Reading a Designed Interface on TsaE, Step by Step

The target is TsaE, the tRNA threonylcarbamoyladenosine biosynthesis protein, from Betaproteobacteria; the chain shown may be one domain of it. In bacteria, TsaE helps make a modified base found in certain tRNAs. The binder is a minibinder of 84 residues.

Target sequence: MNAPLATLAIELPDAAATDALGARFAAVLRAPLHLQLHGDLGAGKTSFIRATLRALGHTGPVRSPTYAIVEGYSLAPALRASENDSRIAFYHFDFYRFNRDEDWLDAGLRDHFADNAVCAVEWPEQAGELLPPPDLALHLDYAGDGRHARLDAFSERGRECLNALASPAAA
Starting binder sequence: MKNNLSKEEYKEMVKETREILKKIYKLFEKLGLELTEADKDDLEGSLPKVQYPKKQKDEKNYEKKSKQFEKYLKQLIKEKKKQQ

Co-folded model of the target and the binder:
């Protein structure tokens, strides 16, 4: 996992732009996918995930699972309601409080990275080699009064997702 | 992830967390700045927690997280003021 297959840079002038990116991600999302999210506290990682989940039909609160490590959702990703419409498992991980040297992680962690699953992982560097390689990495940075986003694809599945995000809005 | 804390240590950590959050919420109230439920959830999840100090490494980790949180809090205040 050295150089990405593709990269996309996006200016996010305000919080609404972060929400819109999350909604667009939801529109092109297909399982399986491993997304890693990078950025400082408040850079927009959880907001992106919250917007994605809301666009996939989740109506309850979305809190990053900084203590529980993982939170799962069962969602219907295809709003098109066509053939092959099936539910996906969406797993939101947050390793912010995880200490790789001292904490024990459930041996079943990798079971979450299944064929019907999307895994969105905050603070992946805290878990390191315990995680499978990502398909896609989102980097969020403060940029003046807004944010700067960079998406890096590391697999063919990630590249397909990134290309879909880069397309002008389909009708 | 229940390792490394006694029940007594956990109880004290929870109490300290609640006191810190109360101070933060009062600060925003005094500044006339509104926090949404999402803001409160994000603040609570990001709050640096004092781990029971058994090692020098735990002190440095707490200091790092405290700096991260201070930066976050300053940025949040700045953004909320611009929304007014």
């Amino acid at each position: 996992m050295n150089a990405p297959l593709a990269t996309l840079a996006i200016e996010l002038p305000d919080a609404a732009a972060t929400d819109a990116l999350g909604a667009r991600f939801a529109a092109v999302l297909r399982a399986p996918l491993h997304l890693q999210l990078h950025g400082d506290l408040g850079a927009g990682k959880t907001s992106f995930i919250r917007a994605t989940l809301r666009a996939l039909g989740h109506t309850g609160p979305v809190r990053s699972p900084t203590y529980a490590i993982v939170e799962g959702y069962s969602l219907a990703p295809a709003l098109r309601a066509s053939e092959n419409d099936s539910r996906i498992a969406f797993y939101h991980f947050d390793f912010y409080r995880f200490n790789r040297d001292e904490d024990w992680l459930d041996a079943g962690l990798r079971d979450h990275f299944a064929d019907n699953a999307v895994c969105a992982v905050e603070w992946p560097e805290q878990a390191g080699e315990l995680l499978p390689p990502p398909d896609l990495a989102l980097h969020l940075d403060y940029a003046g009064d807004g944010r700067h986003a960079r998406l890096d694809a590391f697999s063919e599945r990630g590249r397909e997702c990134l290309n879909a995000l880069a397309s002008p809005a389909a009708a | 992830m229940k390792n490394n804390l006694s029940k007594e240590e956990y109880k004290e950590m929870v109490k300290e967390t609640r006191e810190i959050l109360k101070k933060i919420y009062k600060l925003f109230e005094k500044l006339g700045l509104e926090l949404t439920e999402a803001d409160k959830d994000d603040l609570e999840g990001s709050l640096p927690k004092v781990q029971y100090p058994k090692k020098q490494k735990d002190e440095k980790n707490y200091e790092k997280k405290s700096k991260q949180f201070e930066k976050y809090l300053k940025q949040l205040i700045k953004e909320k003021k611009k929304q007014q």

The site on the target is mixed in character. Arginines R50, R54, R63, R97 and R147 supply positive charge, while D40, D94, E102 and D145 supply negative charge. Between them lie greasy and aromatic surfaces: L41, Y67, Y96, W123 and Y142. The binder meets this site mostly with its helix 2 and helix 3.

Every verdict on binding below comes from a computed prediction about the interface, and the structures are computed too; nothing here is measured. Each step tries one or more substitutions on the baseline, the best design so far, and a variant becomes the new baseline only if it is predicted to be better.

Is the L47M+E79L variant expected to keep, gain or lose binding to the target? It is likely to lose binding, by a large margin, so the baseline stays. In the baseline, binder L47 on helix 2 makes a backbone hydrogen bond to target R97, and binder E79 on helix 3 forms a salt bridge with target R147. The variant has no reliably predicted placement, so its contacts can't be read. Leucine at 79 has no charge to offer R147, which may contribute, but the two substitutions are not separated.

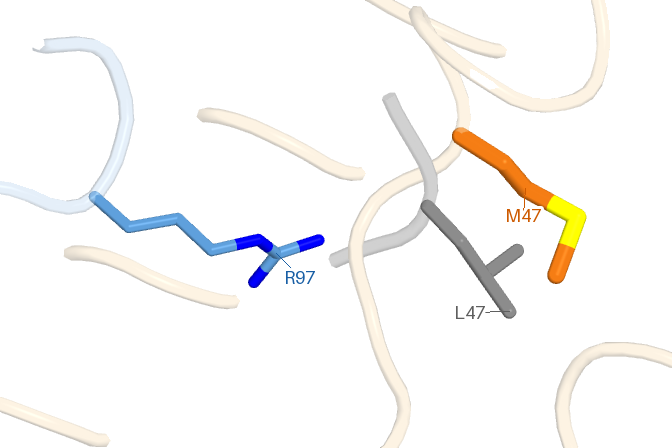
Close-up of L47M, with the old side chain in gray, the new one in orange and target residue R97 in blue. Here and below, any dashes link polar atoms that lie close in one sampled model; the description keeps to bonds found in a majority of the models.

Is D41E+G45D likely to strengthen binding? No, it probably weakens it greatly, and the baseline is unchanged. Binder D41 starts in a salt bridge with target R63, and binder G45 gives backbone hydrogen bonds to target T66 and R97, both from helix 2. The model can't place the variant with confidence. One possible reason is that aspartate puts a charged side chain where glycine has none.

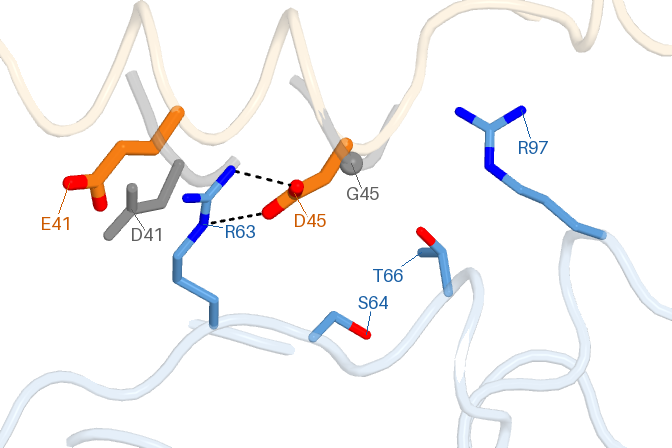
Close-up of G45D and D41E, with target residues R63, S64, T66 and R97.

Is A38V+K49Y+D58S likely to hurt the interaction with the target? Yes, it likely hurts it, and the baseline stays. On helix 2, V38 still rests against target R50 as A38 did, but Y49 has only slight contact with target Y67 and R97, where K49 had hydrogen-bonded to Y67. In a loop, S58 removes a negative charge near target E102 and makes no lasting contact itself. The binder shifts: M13 and T17 now reach Y67, while Q68 loses its hydrogen bond to Y96. The lost lysine bond may matter, though nothing isolates it.

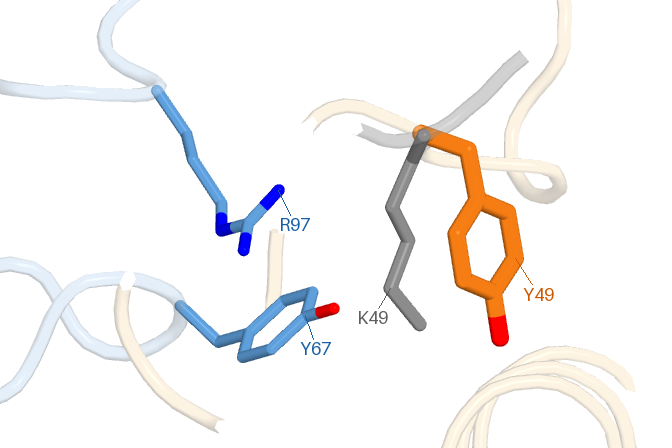
Close-up of K49Y, with target residues Y67 and R97.

Is the A38I+D42K+K65R variant a poorer binder of the target than the baseline? Yes, it is predicted to be far poorer, and it is not carried forward. Binder A38 touches target R50, D42 forms a salt bridge with that same arginine, and K65 on helix 3 lies on target Y96 and hydrogen-bonds to its backbone. No trustworthy pose comes out for the variant. Lysine at 42 would set positive charge against positive R50, a plausible cause, but three substitutions arrive together.

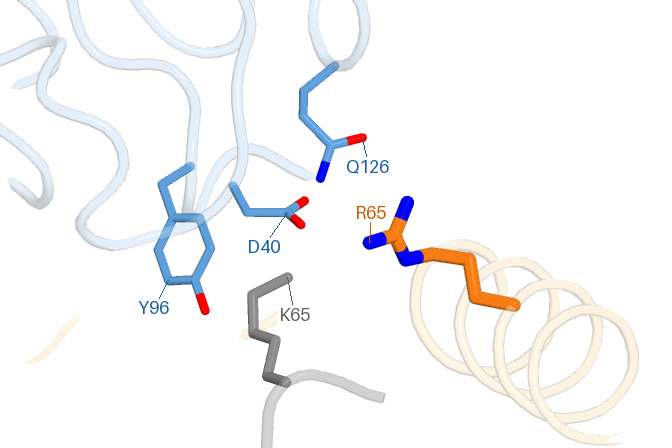
Close-up of K65R, with the variant laid onto the earlier design's pose and target residues D40, Y96 and Q126.

Is A38D+K82R expected to keep, gain or lose binding? It is likely to gain binding, and it becomes the new baseline. On helix 2, D38 keeps the contact with target R50 and adds salt bridges with R50 and R54. Near the end of helix 3, R82 stays against target D145 but exchanges the lysine's salt bridge for a hydrogen bond to the D145 backbone. A negative side chain facing two arginines probably helps, though the pair is only tested together.

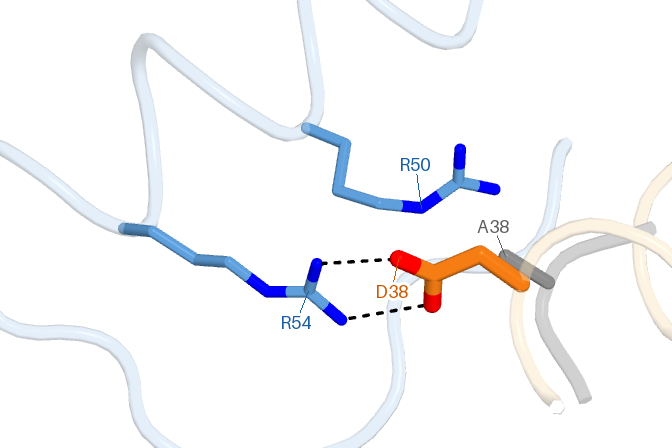
Close-up of A38D, with target residues R50 and R54.

Is D42N+Y72F likely to strengthen binding? No, it probably weakens it severely, so the baseline holds. Binder D42 pairs with target R50 through a salt bridge, and binder Y72 on helix 3 covers target L41 and G42. The variant's position on the target is too uncertain to compare contacts. Asparagine is neutral and can't keep the salt bridge, which may be part of the answer; the share due to Y72F is unknown.

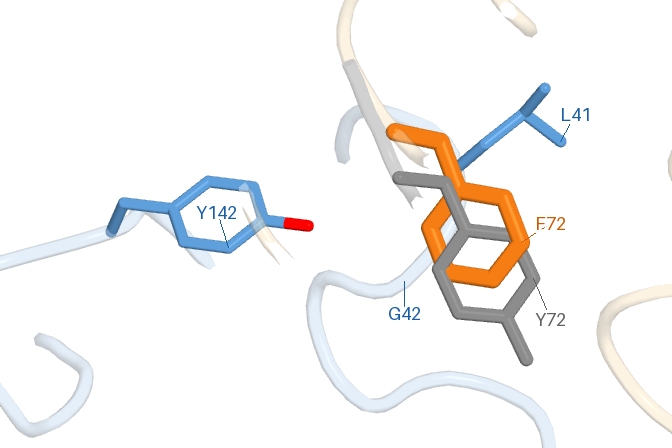
Close-up of Y72F, with target residues L41, G42 and Y142.

Is D41E+K65N likely to hurt the interaction? No, the interaction probably stays about the same, and the baseline is kept. E41 moves its salt bridge from target R63 to R50, touches R50, P61 and R63, and hydrogen-bonds to the backbone of V62. N65 hydrogen-bonds to target Y96 but no longer lies against it. As the pose shifts, binder L5, Y10 and M13 settle on Y67, while G45 and L47 lose their backbone bonds to R97 and S46 leaves L41. Gains and losses may roughly cancel.

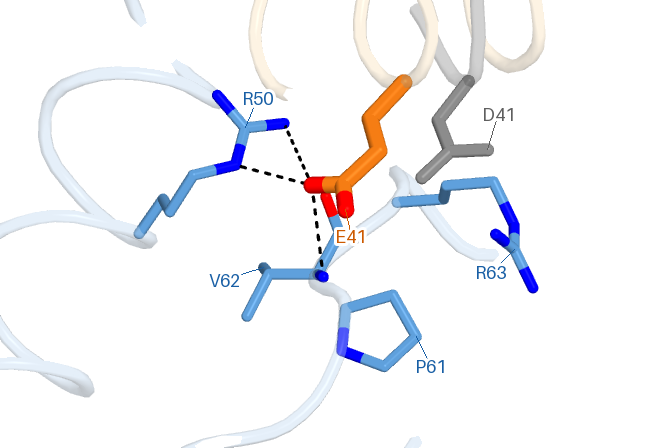
Close-up of D41E, with target residues R50, P61, V62 and R63.

Is the M1Q+Y72Q variant a poorer binder than the baseline? Yes, it is expected to be much poorer, and the baseline remains. Binder M1, at the chain's start, has no lasting contact in this baseline, while Y72 sits on target L41 and G42. The prediction gives no dependable pose for the variant, so the contacts do not explain the result.

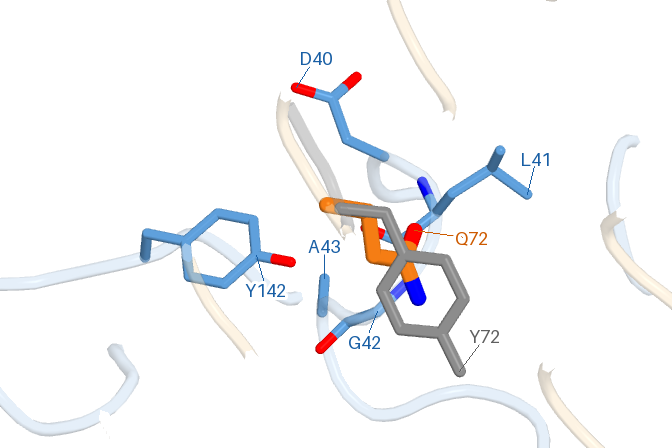
Close-up of Y72Q, with the variant laid onto the earlier design's pose and target residues D40, L41, G42, A43 and Y142.

Is G45S+K65M+Y72Q expected to keep, gain or lose binding? It is likely to lose binding, again by a large margin, and the baseline stays. The substitutions affect G45, with its backbone bonds to target T66 and R97; K65, which is bonded to the Y96 backbone; and Y72, which rests on L41 and G42. The variant can't be placed confidently. Serine, like aspartate earlier, adds a side chain at 45, which may be unwelcome, but no substitution here is tested alone.

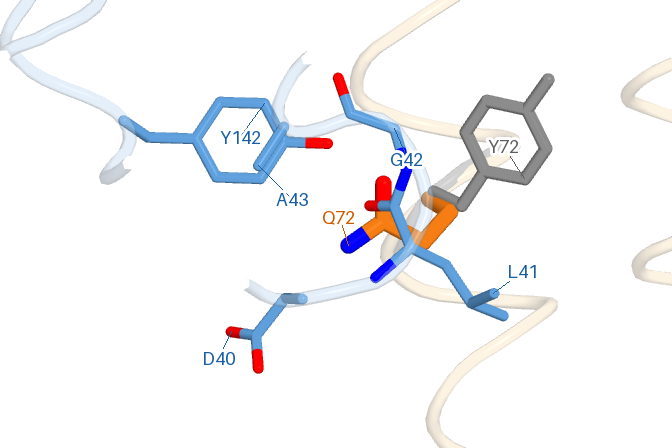
Close-up of Y72Q, with the variant laid onto the earlier design's pose and target residues D40, L41, G42, A43 and Y142.

Is P48F+K65R likely to strengthen binding? Yes, probably by a large margin, and it becomes the new baseline. R65 spreads over target L41, Y96 and W123 and hydrogen-bonds to Y96. F48, on helix 2, makes no lasting contact, where P48 had only grazed R97. The pose shifts: binder Y10 meets Y67, and K49 reaches L41 and hydrogen-bonds to T66, while G45 gives up its backbone bonds to T66 and R97 and S46 leaves L41. Arginine's larger side chain may suit this aromatic patch, but the shift and the paired substitution blur the credit.

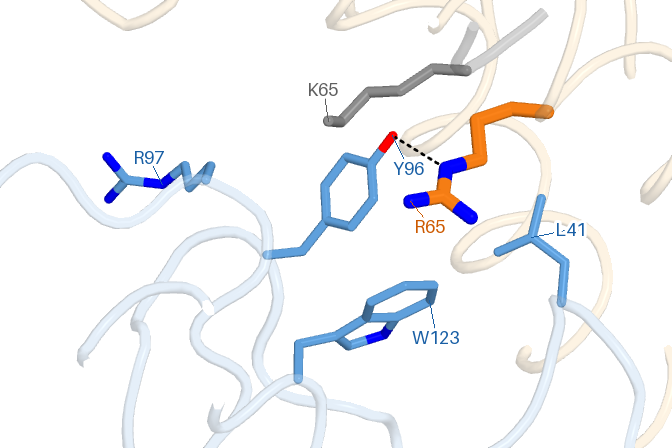
Close-up of K65R, with target residues L41, Y96, R97 and W123.

Is Y10W+K49A+F69L likely to hurt the interaction? Yes, it likely hurts it badly, and the baseline stays. Binder K49 has become a hub: it touches target L41, T66, Y96 and W123, hydrogen-bonds to T66, pairs with D94 and makes a backbone bond to Y96. A49 keeps only the backbone bond and contact with Y96. On helix 1, W10 keeps Y67 and adds R97; on helix 3, L69 grazes L41 much as F69 did. Y72 gains contact with L41 while R65 loses it. Alanine is short and uncharged, a likely factor in the loss.

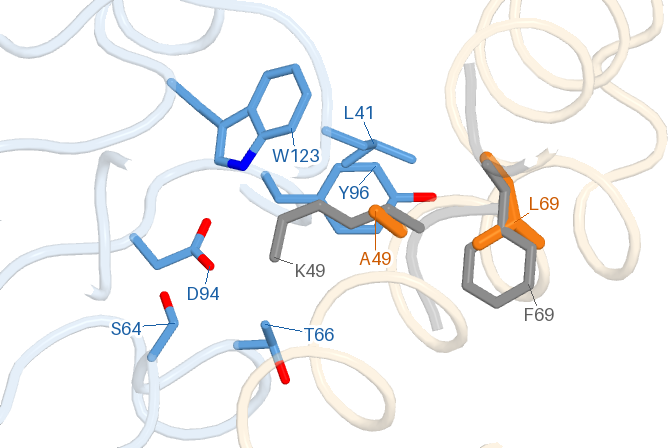
Close-up of K49A and F69L, with target residues L41, S64, T66, D94, Y96 and W123.

Is the N4H+N61E+R65M variant a poorer binder than the baseline? No, it is predicted to be a better one, and it is carried forward. In the first loop, H4 keeps the hydrogen bond to target N99 and adds contact with N99 and E102. On helix 3, E61 gains a hydrogen bond to Y96, while M65 gives up the arginine's bond to Y96 but still covers L41, Y96 and W123. Binder S46, F69 and Y72 now touch L41 as well. Greasy methionine probably suits that surface, although the three substitutions share the credit.

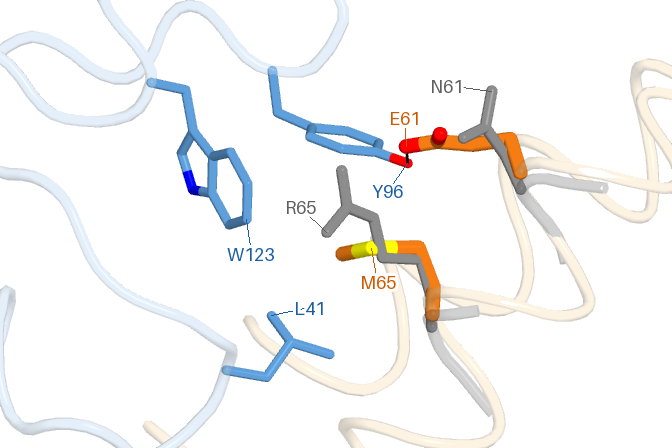
Close-up of R65M and N61E, with target residues L41, Y96 and W123.

Is L5K+K49I+K71L expected to keep, gain or lose binding? It is likely to lose binding, and the baseline stays. I49 still covers target L41, Y96 and W123, but its salt bridge with D94 and backbone bond to Y96 are gone. Position 5 has no lasting contact before or after, and L71 stays on Y142 as K71 did. Y52 gains Y96, while H4 loses its contact with N99, M65 leaves W123 and F69 leaves L41. Isoleucine can't answer the charge on D94, a probable but unisolated cause.

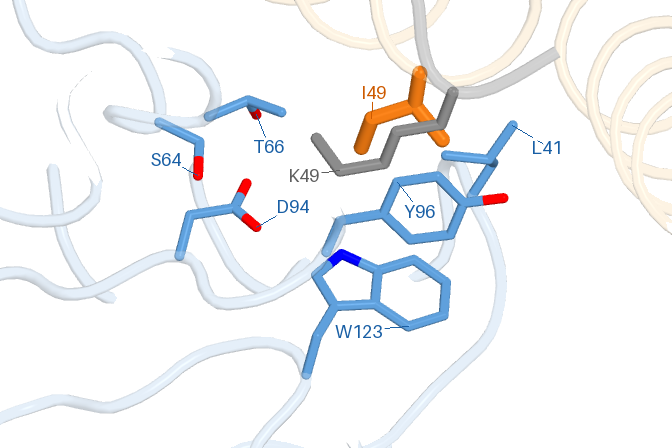
Close-up of K49I, with target residues L41, S64, T66, D94, Y96 and W123.

Is K49R+Y72P+R82M likely to strengthen binding? No, it probably weakens it, and the baseline is unchanged. R49 keeps all of K49's contacts, including the D94 salt bridge, and adds a hydrogen bond to target S64. P72 keeps G42 but loses L41, and M82 loses both contact and salt bridge with D145. Binder S46 and F69 also leave L41. Neutral methionine can't pair with D145, which may weigh here, but Y72P is a possible contributor too.

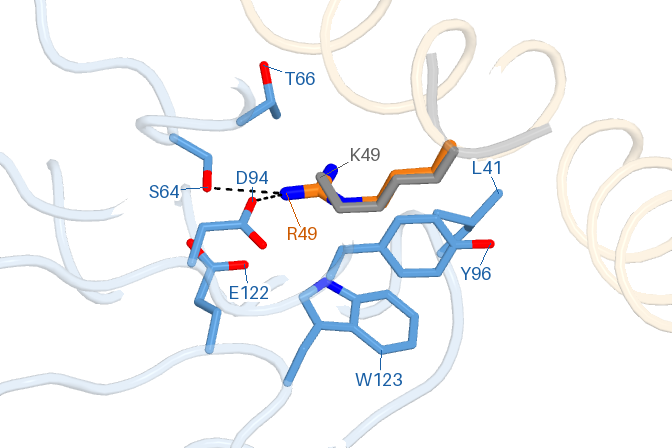
Close-up of K49R, with target residues L41, S64, T66, D94, Y96, E122 and W123.

Is D38I+K49R likely to hurt the interaction? Yes, it likely hurts it, and the baseline stays. I38 still touches target R50 but loses the salt bridges with R50 and R54. R49 again keeps the lysine's contacts and adds hydrogen bonds to S64 and T66. The missing negative charge at 38 is the likelier explanation, though K49R can't be cleared.

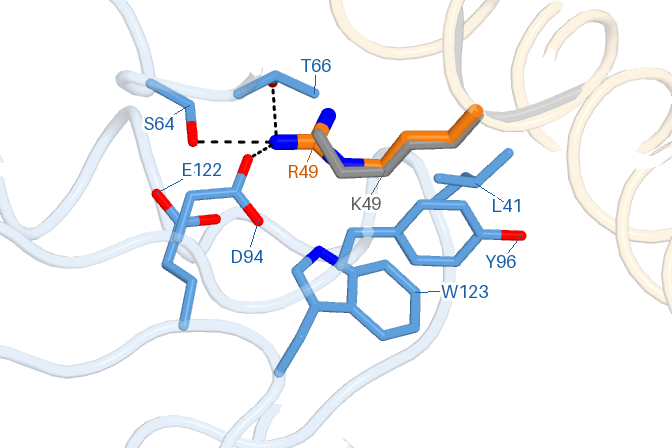
Close-up of K49R, with target residues L41, S64, T66, D94, Y96, E122 and W123.

Is the K57G+Y62F+Y72Q variant a poorer binder than the baseline? No, it is predicted to be roughly equivalent, so the baseline is kept. Binder positions 57 and 62 have no lasting contact before or after. Q72 still covers target L41 and G42. K49 gains T66 and Y52 gains Y96, while H4 loses its contact with N99 and F69 leaves L41. Keeping the contacts at 72 may be why little changes.

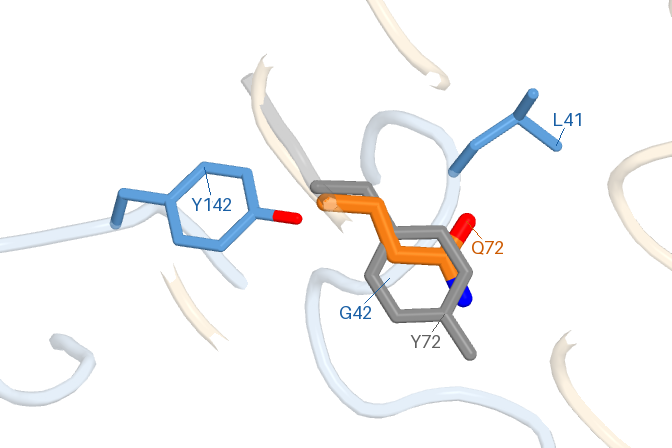
Close-up of Y72Q, with target residues L41, G42 and Y142.

Is Y72Q+Q75H expected to keep, gain or lose binding? It is likely to keep it at about the same level, and the baseline stays. Q72 again holds target L41 and G42. H75 stays on Y142, adds contact with D145 and keeps a hydrogen bond to the D145 backbone, but loses the one to G144. K49 gains T66 and F69 leaves L41. Histidine is also polar and can still hydrogen-bond, which fits the small effect.

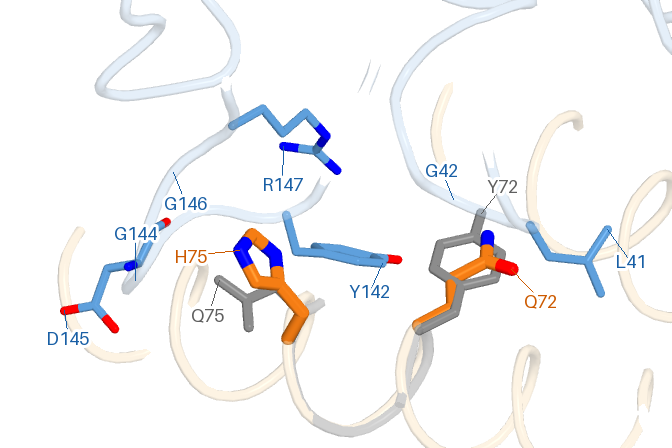
Close-up of Q75H and Y72Q, with target residues L41, G42, Y142, G144, D145, G146 and R147.

The best design overall is therefore the N4H+N61E+R65M variant, which also carries A38D, K82R and P48F. It is predicted to be far better than the starting design.

Final binder sequence: MKNHLSKEEYKEMVKETREILKKIYKLFEKLGLELTEDDKDDLEGSLFKVQYPKKQKDEKEYEKMSKQFEKYLKQLIKEKKRQQ

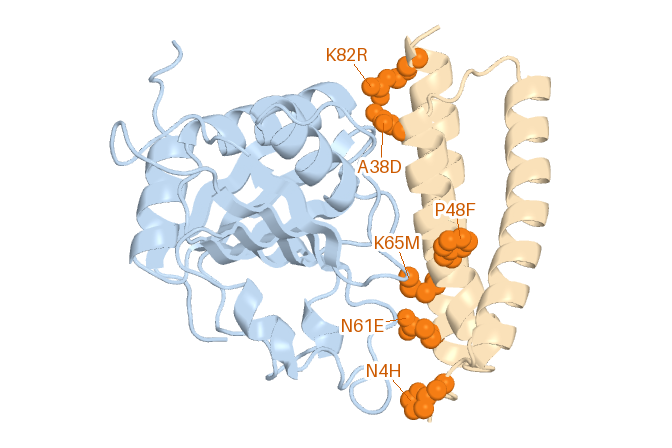
The whole final complex, with the target in pale blue, the binder in pale orange and the side chains that differ from the start as orange spheres.

What does this target want from a binder? The predictions favor negative charge on helix 2 facing the target's arginines: aspartate at 38 for R50 and R54, and aspartate at 42 for R50. Replacing either is followed by a predicted loss, always alongside other substitutions. Position 41 seems more forgiving, since glutamate is tolerated once.

At 49, they favor lysine, which reaches D94 while covering L41, Y96 and W123. Tyrosine, alanine, isoleucine and arginine all appear in weaker variants, though never alone. At 65, a long side chain over L41, Y96 and W123 looks best, with methionine in the final design. Position 82 favors a positive side chain near D145. Position 72 should cover L41 and G42; tyrosine does so, and glutamine is tolerated in the latest baseline but not in earlier combinations. Position 75 favors a polar side chain beside Y142.

The predictions advise against adding a side chain at G45, reversing or removing charge at 42, and giving up the charged partners of D94 or D145. Because most substitutions are tested in company, these are leanings to test, not rules.